# Side chain by side chain: a minibinder for a DUF2867 protein

The target was a DUF2867 domain-containing protein.

Target sequence: MAVEFPEGARLIRAALDRPDYQDAYAMELRPGMPRDPAAWTGVLRDAFPIAARRDGEVLMDVSTAGLDAWASIVVDDTYVILCSSVKTHAWRSRLYWGVVKRVHPFMARLMLARTHRNLDHAARKTG

Starting minibinder: MSYKELIEELKALMNEYMSDVKKEEKKSGISPDSPEYKKIVKEARNSFFLLRAYTKFAEEQAN

Folding the sequences together gives this model.
Amino acid sequence: MAVEFPEGARLIRAALDRPDYQDAYAMELRPGMPRDPAAWTGVLRDAFPIAARRDGEVLMDVSTAGLDAWASIVVDDTYVILCSSVKTHAWRSRLYWGVVKRVHPFMARLMLARTHRNLDHAARKTG
Amino acid sequence: MSYKELIEELKALMNEYMSDVKKEEKKSGISPDSPEYKKIVKEARNSFFLLRAYTKFAEEQAN
């Protein structure tokens, strides 16, 4: 479900002051799922460096030339939330983000949902 | 939508971005044969890694 940035999204708020775009998507935690946000990074960790961690949030740097882009995963007692924050500084990055944002909400939801399903399945098998 | 169809859509978006970059550089009057144009196109192509990560994710799900 689409949500506003949670209070626990502290690292991503500090990373980018005035974003041109932000979104957040939440799913409910199931019994036995990990509470460490880093467990939720999945394939994103392979492509994007972890820039910061704190209790309840992991921040990933997805920036490129002329585009400041950040993703975070926030985990509280009830939800896992995937947050995104983007600011463009150059005309090429505005073109790039203009293309990407048409698919980004679908991809963010899909990646979170698949990770959630995989971790739910793993928890049921061990539990 | 299948993961194969999603991969095709992501590749089409990458091609759309490259087309938009080339169109904007042509408006600026830079010759397509110039080293400046070639560098800009190469840098634009190299800036794709979010779409590449999405494509890699979709490819892994298709397996």
């Amino acid at each position: 479900m689409a949500v506003e940035f949670p209070e626990g999204a502290r690292l991503i708020r500090a990373a980018l002051d005035r974003p041109d775009y932000q979104d957040a998507y939440a799913m409910e935690l199931r019994p036995g799922m990990p509470r460490d946000p880093a467990a939720w990074t999945g394939v994103l960790r392979d492509a994007f460096p972890i820039a910061a961690r704190r209790d309840g949030e992991v921040l990933m740097d997805v920036s490129t030339a002329g585009l400041d882009a950040w993703a975070s995963i926030v985990v509280d007692d009830t939800y896992v939330i995937l947050c995104s924050s983007v600011k463009t500084h150059a005309w090429r990055s505005r073109l790039y983000w203009g293309v990407v944002k048409r698919v980004h909400p679908f991809m963010a939801r899909l990646m979170l949902a698949r990770t959630h399903r995989n971790l739910d399945h793993a928890a049921r098998k061990t539990g | 939508m299948s993961y194969k169809e999603l991969i095709e859509e992501l590749k089409a978006l990458m091609n759309e971005y490259m087309s938009d970059v080339k169109k904007e550089e042509k408006k600026s009057g830079i010759s397509p044969d110039s080293p400046e144009y070639k560098k800009i196109v190469k840098e634009a192509r190299n800036s794709f890694f979010l779409l590449r990560a999405y494509t890699k994710f979709a490819e892994e799900q298709a397996n």

All structures and binding outcomes here came from computed models of the complex, not from measurements.

## 1. Y17Q and E24I

Following Y17Q and E24I, the binder was predicted to bind less tightly than the starting design, which remained the current lead. In the binder's first helix, Tyr17 had rested against target Leu95 and Tyr96, and Glu24 against target Trp91. The variant could not be placed reliably on the target. Losing an aromatic ring from this greasy patch was a plausible cause, but neither replacement was tested alone.

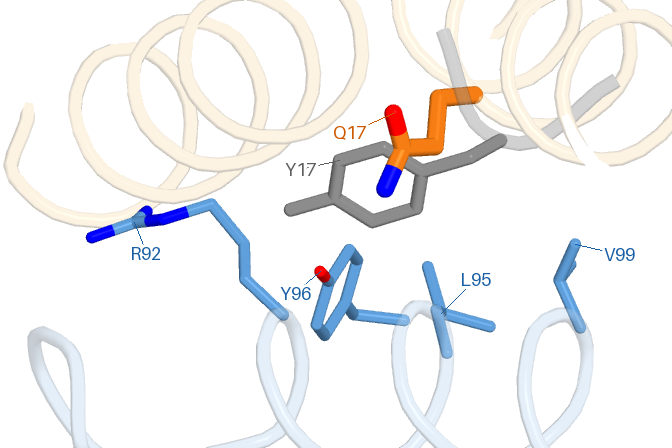
Y17Q overlaid on the earlier pose, with the old side chain gray, the new one orange, and target Arg92, Leu95, Tyr96 and Val99 blue. In every panel, a dashed line is a polar contact in that particular model; the text counts only contacts that most of the models share.

## 2. L13K

With L13K present, the binder's modelled hold on the target loosened, so the replacement was dropped. Leu13, also in the first helix, had nestled against target Val99 and Val103. No dependable binding arrangement emerged with lysine, probably because valines offer a charged group nothing in return for the water it sheds.

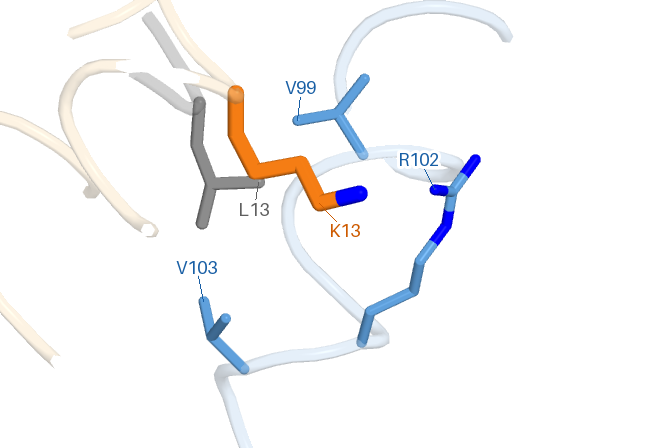
L13K beside target Val99, Arg102 and Val103.

## 3. E16T

The binder bearing E16T was predicted to stick about as well as the current lead, which stayed unchanged. Glu16 had reached from the first helix to form a salt bridge with target Arg102, whereas the shorter threonine only grazed that arginine and Val99. The bridge apparently contributed little, as is common when water competes for both charges.

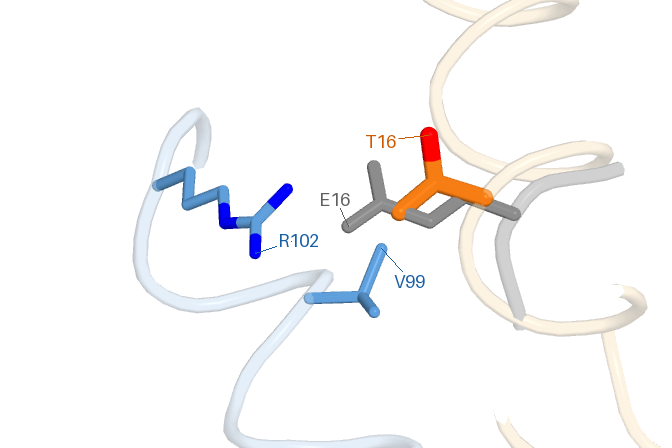
E16T near target Val99 and Arg102.

## 4. L13M

Per the model, binding after L13M moved neither clearly up nor down, and the current lead kept its leucine. Methionine still met target Val99 and Val103 and also reached Val100. Elsewhere, binder Ser47 gained a backbone hydrogen bond to target Tyr96, while binder Phe48 lost contact with that residue. Taken with the lysine result, this suggested that position 13 cared more about hydrophobic character than exact shape.

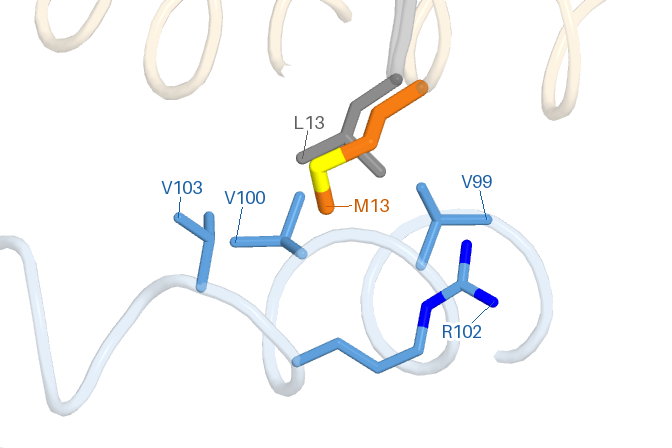
L13M among target Val99, Val100, Arg102 and Val103.

## 5. Y54R

Set against the current lead, Y54R came out worse in the prediction and was discarded. Tyr54, in the binder's third helix, had lain among target Val103, His104, Met107 and Met111 and formed a hydrogen bond with the histidine. With arginine, the complex was uncertain. Arginine can donate hydrogen bonds, but a flexible, charged chain was probably a poor substitute for a ring in these largely nonpolar surroundings.

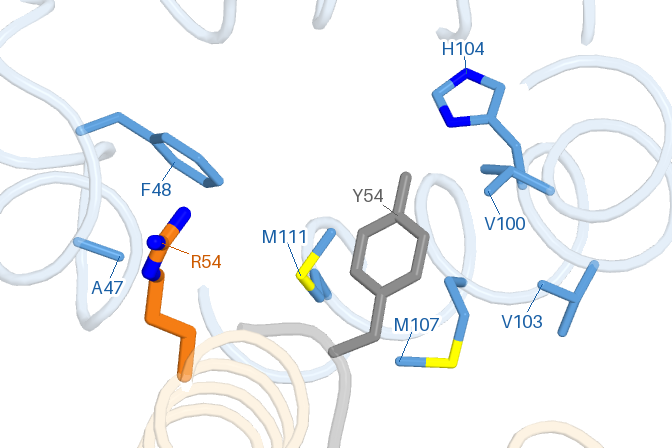
Y54R overlaid on the earlier pose, with target residues including Val103, His104, Met107 and Met111.

## 6. F57M

Following F57M, the binder was expected to bind less tightly, and Phe57 stayed. This third-helix ring had spanned target Val43, Met107, Leu110, Met111 and Arg114. Methionine kept the position hydrophobic, yet gave no trustworthy pose, which hinted that the site needed the breadth and rigidity of phenylalanine.

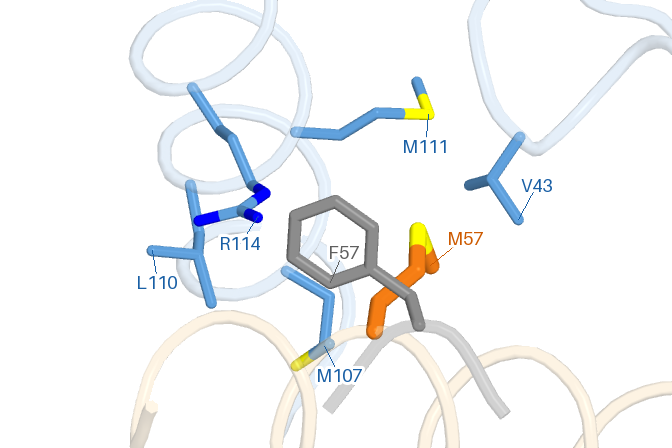
F57M surrounded by target Val43, Met107, Leu110, Met111 and Arg114.

## 7. L6T and L51A

With L6T and L51A present, the predicted hold loosened, and neither was kept. Leu6 in the first helix had touched target Phe106 and Met107. Leu51 in the third had leaned on target Tyr96 and Val100, with a backbone hydrogen bond to the tyrosine. The model could not settle on a placement for the variant. Both replacements removed hydrophobic bulk, so either or both could have been responsible.

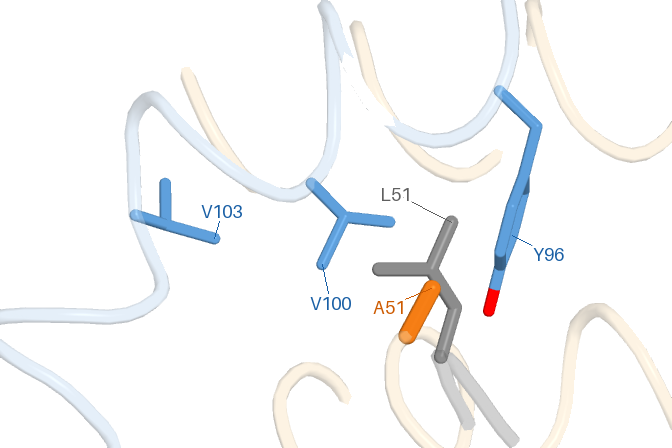
L51A next to target Tyr96, Val100 and Val103.

## 8. L50K

The binder bearing L50K was predicted to stick worse than the current lead and was set aside. Near the start of the third helix, Leu50 had contacted the target's Phe48 and made a backbone hydrogen bond to target Tyr96. The lysine design had no reliable pose. Since lysine offers the same backbone groups, a charge beside the target's aromatic ring seemed the likelier problem.

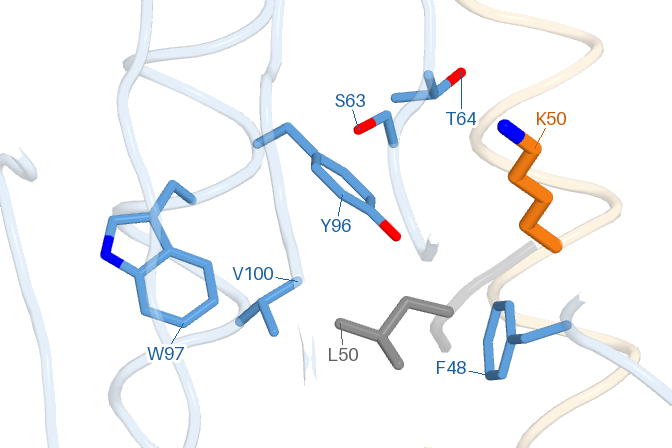
L50K overlaid on the earlier pose, near target Phe48, Thr64, Tyr96, Trp97 and Val100.

## 9. L50G

Per the model, binding after L50G moved downward, so Leu50 stayed again. Glycine removed the side chain that had met target Phe48, and the binder's position became uncertain. Avoiding charge was evidently not enough: the site seemed to need nonpolar bulk, although glycine's flexibility may also have unsettled the helix.

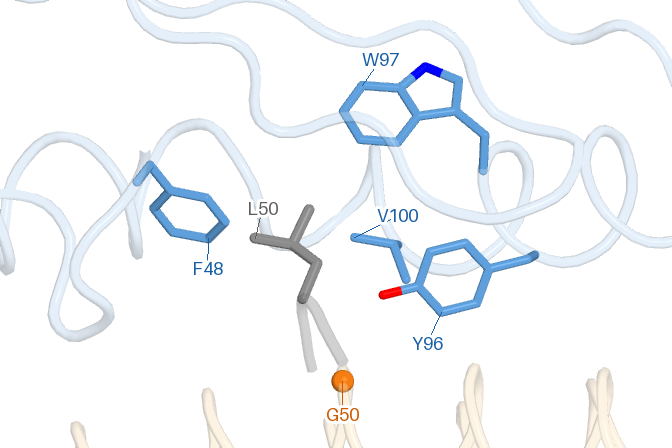
L50G with target Phe48, Tyr96, Trp97 and Val100.

## 10. L10M

Compared with the current lead, L10M gave worse predicted binding and was not retained. Leu10, in the first helix, had sat against target Val103, and the methionine variant yielded no convincing complex. The same exchange had been tolerated at position 13. Leucine's branched shape may have mattered more here, but the contacts did not explain the difference.

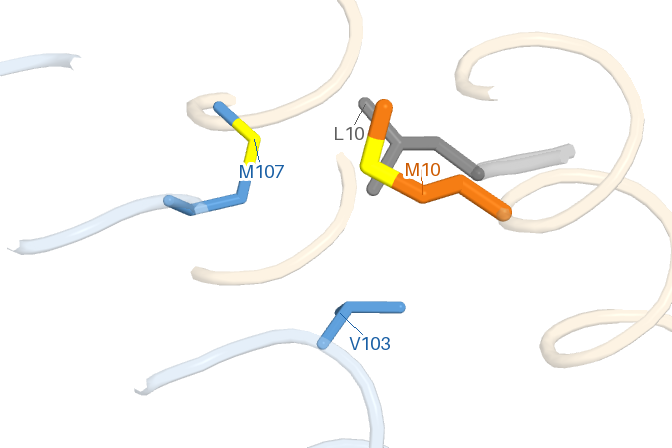
L10M facing target Val103 and Met107.

## 11. Y54F

Following Y54F, the binder was predicted to bind less tightly, leaving the current lead in place. Phenylalanine preserved the ring that had lain against target Val103, Met107 and Met111, and lacked only the hydroxyl. Even so, the model lost confidence in the pose, which pointed to the hydrogen bond with target His104 as an important part of tyrosine's contribution.

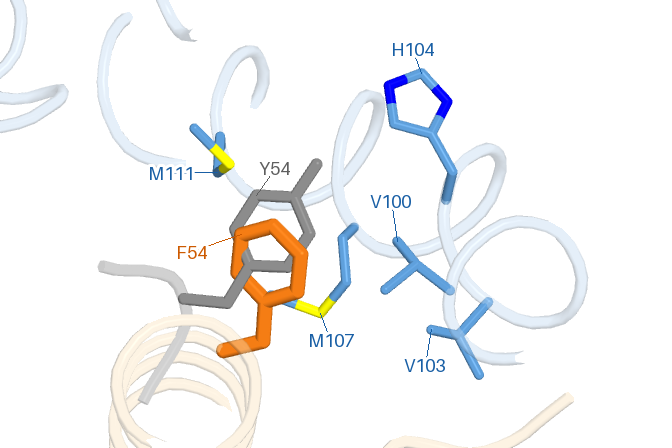
Y54F among target Val100, Val103, His104, Met107 and Met111.

## 12. Y54H

With Y54H in place, the computed hold weakened, and tyrosine was retained. Histidine offered both a ring and hydrogen bonding, but it is smaller and more polar, and no secure placement emerged. Together, the replacements at position 54 suggested a need for a large aromatic face combined with a polar tip able to reach target His104.

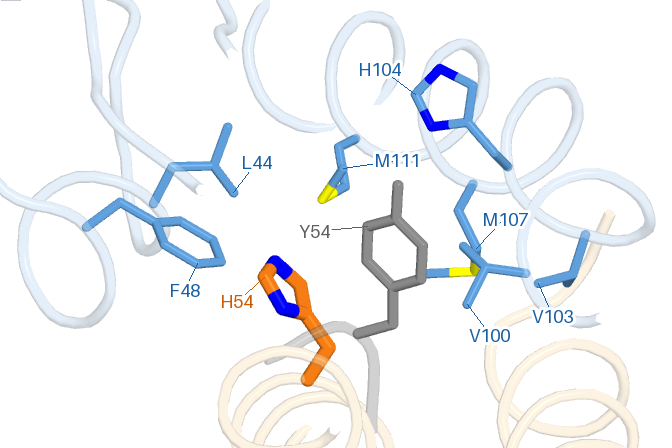
Y54H overlaid on the earlier pose, with target residues including Phe48, Val103, His104, Met107 and Met111.

## 13. L13A and E16D

The binder bearing L13A and E16D stuck worse than the current lead in the model, and both were dropped. Alanine cut back the side chain that had covered target Val99 and Val103, while aspartate shortened the one paired with target Arg102. The resulting pose was unreliable. Because E16T had been tolerated, L13A was the stronger suspect, though this design could not separate the two.

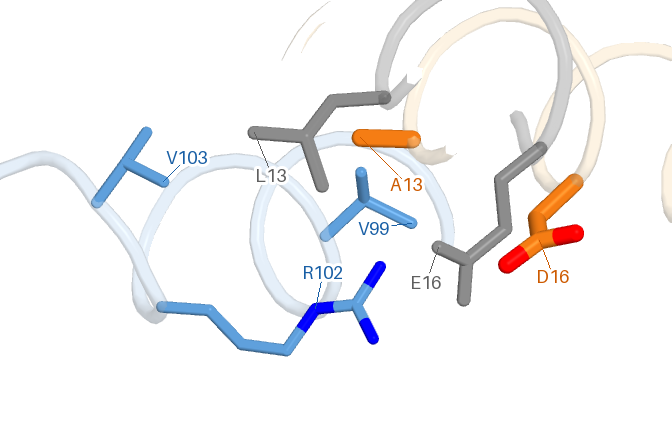
L13A and E16D opposite target Val99, Arg102 and Val103.

## 14. F48M

Per the model, binding after F48M moved sharply upward, and this design became the current lead. The binder's Phe48, in the loop before the third helix, had rested on target Tyr96. Methionine kept that contact, and neighboring binder Ser47 gained a backbone hydrogen bond to target Thr64. A slimmer, more flexible side chain may have let the loop settle better, though the small change in contacts only partly accounted for so large a gain.

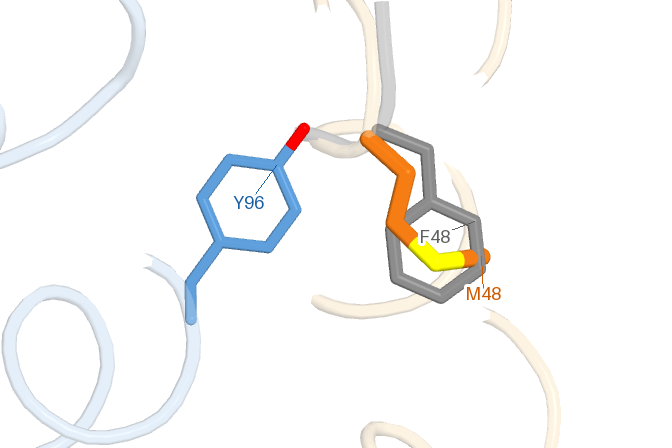
The binder's F48M replacement against target Tyr96.

## 15. F49D

Against the current lead, now carrying Met48, F49D came out far worse in the prediction and was rejected. Phe49, at the beginning of the third helix, had lain against target Thr64. With aspartate, the binder could not be positioned with confidence. Aspartate often suits the start of a helix, but here it probably brought an unpartnered charge to the interface while removing nonpolar contact.

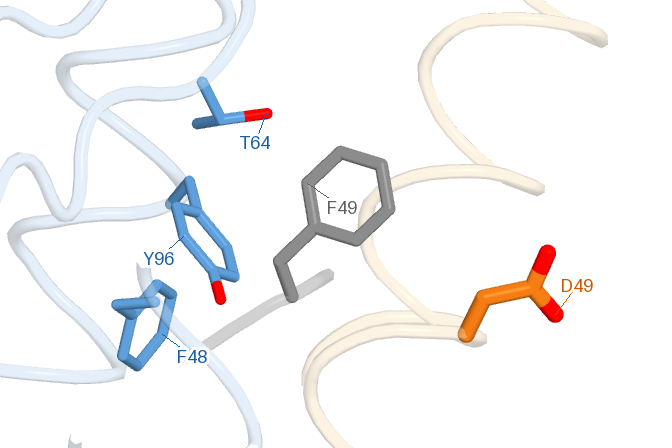
F49D overlaid on the earlier pose, beside target Phe48, Thr64 and Tyr96.

## 16. A44M

With A44M present, the predicted hold loosened greatly, so Ala44 stayed. Neither alanine nor methionine at this second-helix position made steady contact with the target. The differences appeared nearby: binder Phe49 lost its contact with target Thr64, and binder Ser47 gained a backbone hydrogen bond to target Tyr96. The added bulk may have acted indirectly, by shifting the adjoining loop.

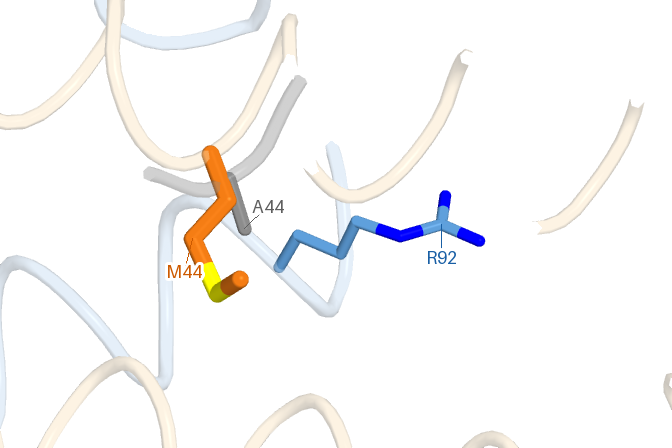
A44M shown with target Arg92.

## 17. V21E and M48V

The binder bearing V21E and M48V was predicted to stick far worse than the current lead, and neither was carried forward. Val21 in the first helix had touched target Arg92, and glutamate kept that contact while adding a salt bridge. In the loop, Val48 still met target Tyr96. However, binder Ser47 and Phe49 both let go of target Thr64, with Phe49 now touching target Ala47, and binder Glu25 lost target Trp91.

Short, branched valine might have disturbed the loop, but the blame could not be assigned to either replacement alone. The new salt bridge did not rescue the pair.

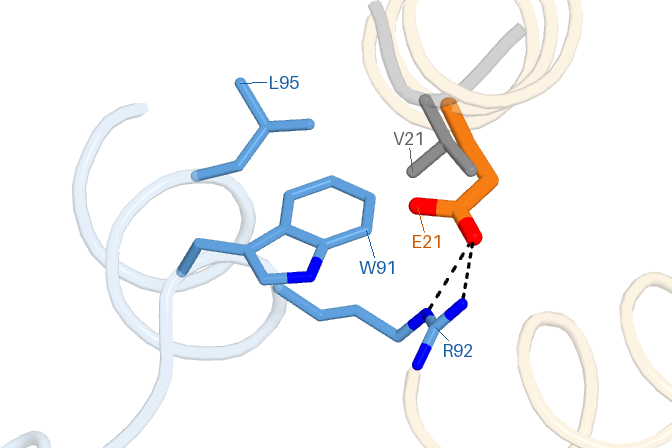
V21E near target Trp91, Arg92 and Leu95.

## 18. F49P and L50I

Per the model, binding after F49P and L50I moved upward, making this design the current lead. Pro49 preserved phenylalanine's contact with target Thr64 and added Tyr96. Ile50 gave up leucine's contact with target Phe48 and pressed against Val62 and Tyr96, while keeping Val100 and the backbone hydrogen bond to Tyr96. Binder Met48 gained its own backbone bond to that tyrosine as Ser47 lost the one to Thr64.

Proline fits well at the start of a helix and may have steadied the backbone, while isoleucine supplied nonpolar bulk in a different shape. The gain could be credited only to the pair.

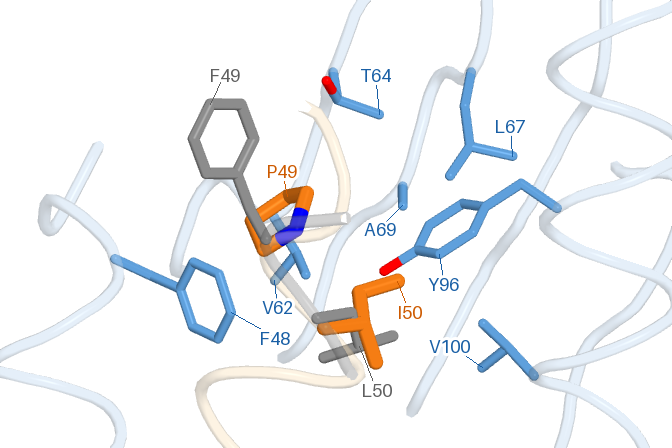
F49P and L50I with target residues including Phe48, Val62, Thr64, Tyr96 and Val100.

## 19. S28R

Set against the current lead, S28R gave better predicted binding and was kept. Ser28, late in the first helix, had made no lasting contact with the target, whereas arginine reached its Trp91. Binder Val21 and Ile40 also gained contact with that tryptophan as Glu25 lost it, and binder Glu24 picked up target Leu95. Arginine's long chain and flat, charged end suit aromatic rings, and probably helped the binder close around this one.

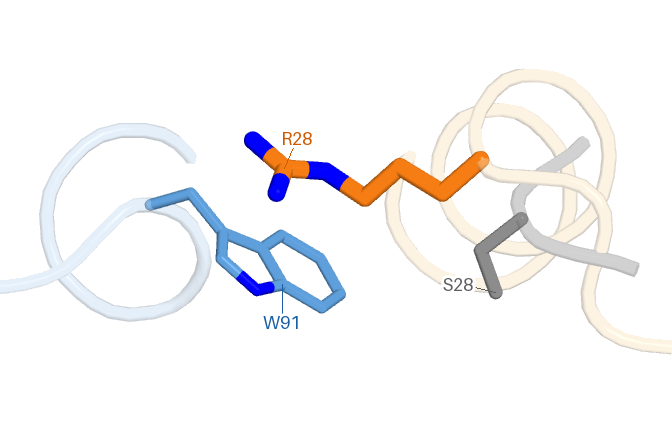
S28R beside target Trp91.

## What this target wants from a binder

The best design overall was design 19, which carried S28R, F48M, F49P and L50I. It had a confidently modelled interface and was predicted to bind far better than the starting design.

Final sequence: MSYKELIEELKALMNEYMSDVKKEEKKRGISPDSPEYKKIVKEARNSMPILRAYTKFAEEQAN

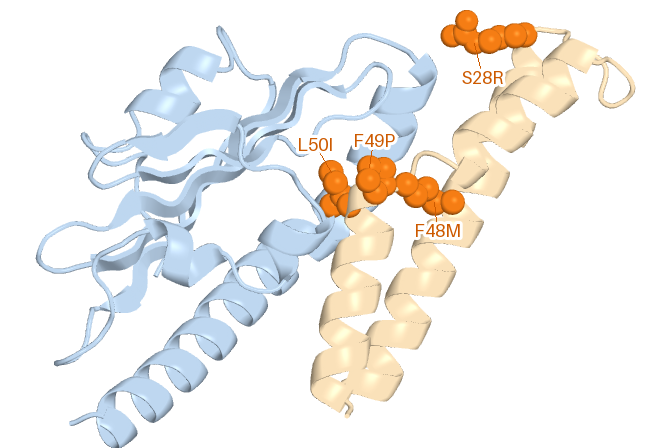
The whole final complex, with the target pale blue, the binder pale orange and the side chains that differ from the start as orange spheres.

The predictions favored a closely fitted hydrophobic face along the target's helical stretch from Trp91 to Arg114. On the binder's first helix, that meant leucine at position 10, leucine or methionine at 13, and arginine at 28 to reach target Trp91. Leu6 and Tyr17, like Leu51 in the third helix, looked worth keeping, though each was changed only alongside another residue. Further along the third helix, the models preferred tyrosine at 54, with its hydrogen bond to target His104, and phenylalanine at 57.

Around target Tyr96, the predictions favored flexible methionine at binder position 48, followed by proline and isoleucine together, with backbone hydrogen bonds anchoring this segment. They disfavored the charged residues tried at 13, 49, 50 and 54, glycine at 50, and methionine at 10, 44 or 57. Salt bridges seemed to count for less than fit: the one from Glu16 was dispensable, and one added at position 21 did not save its design.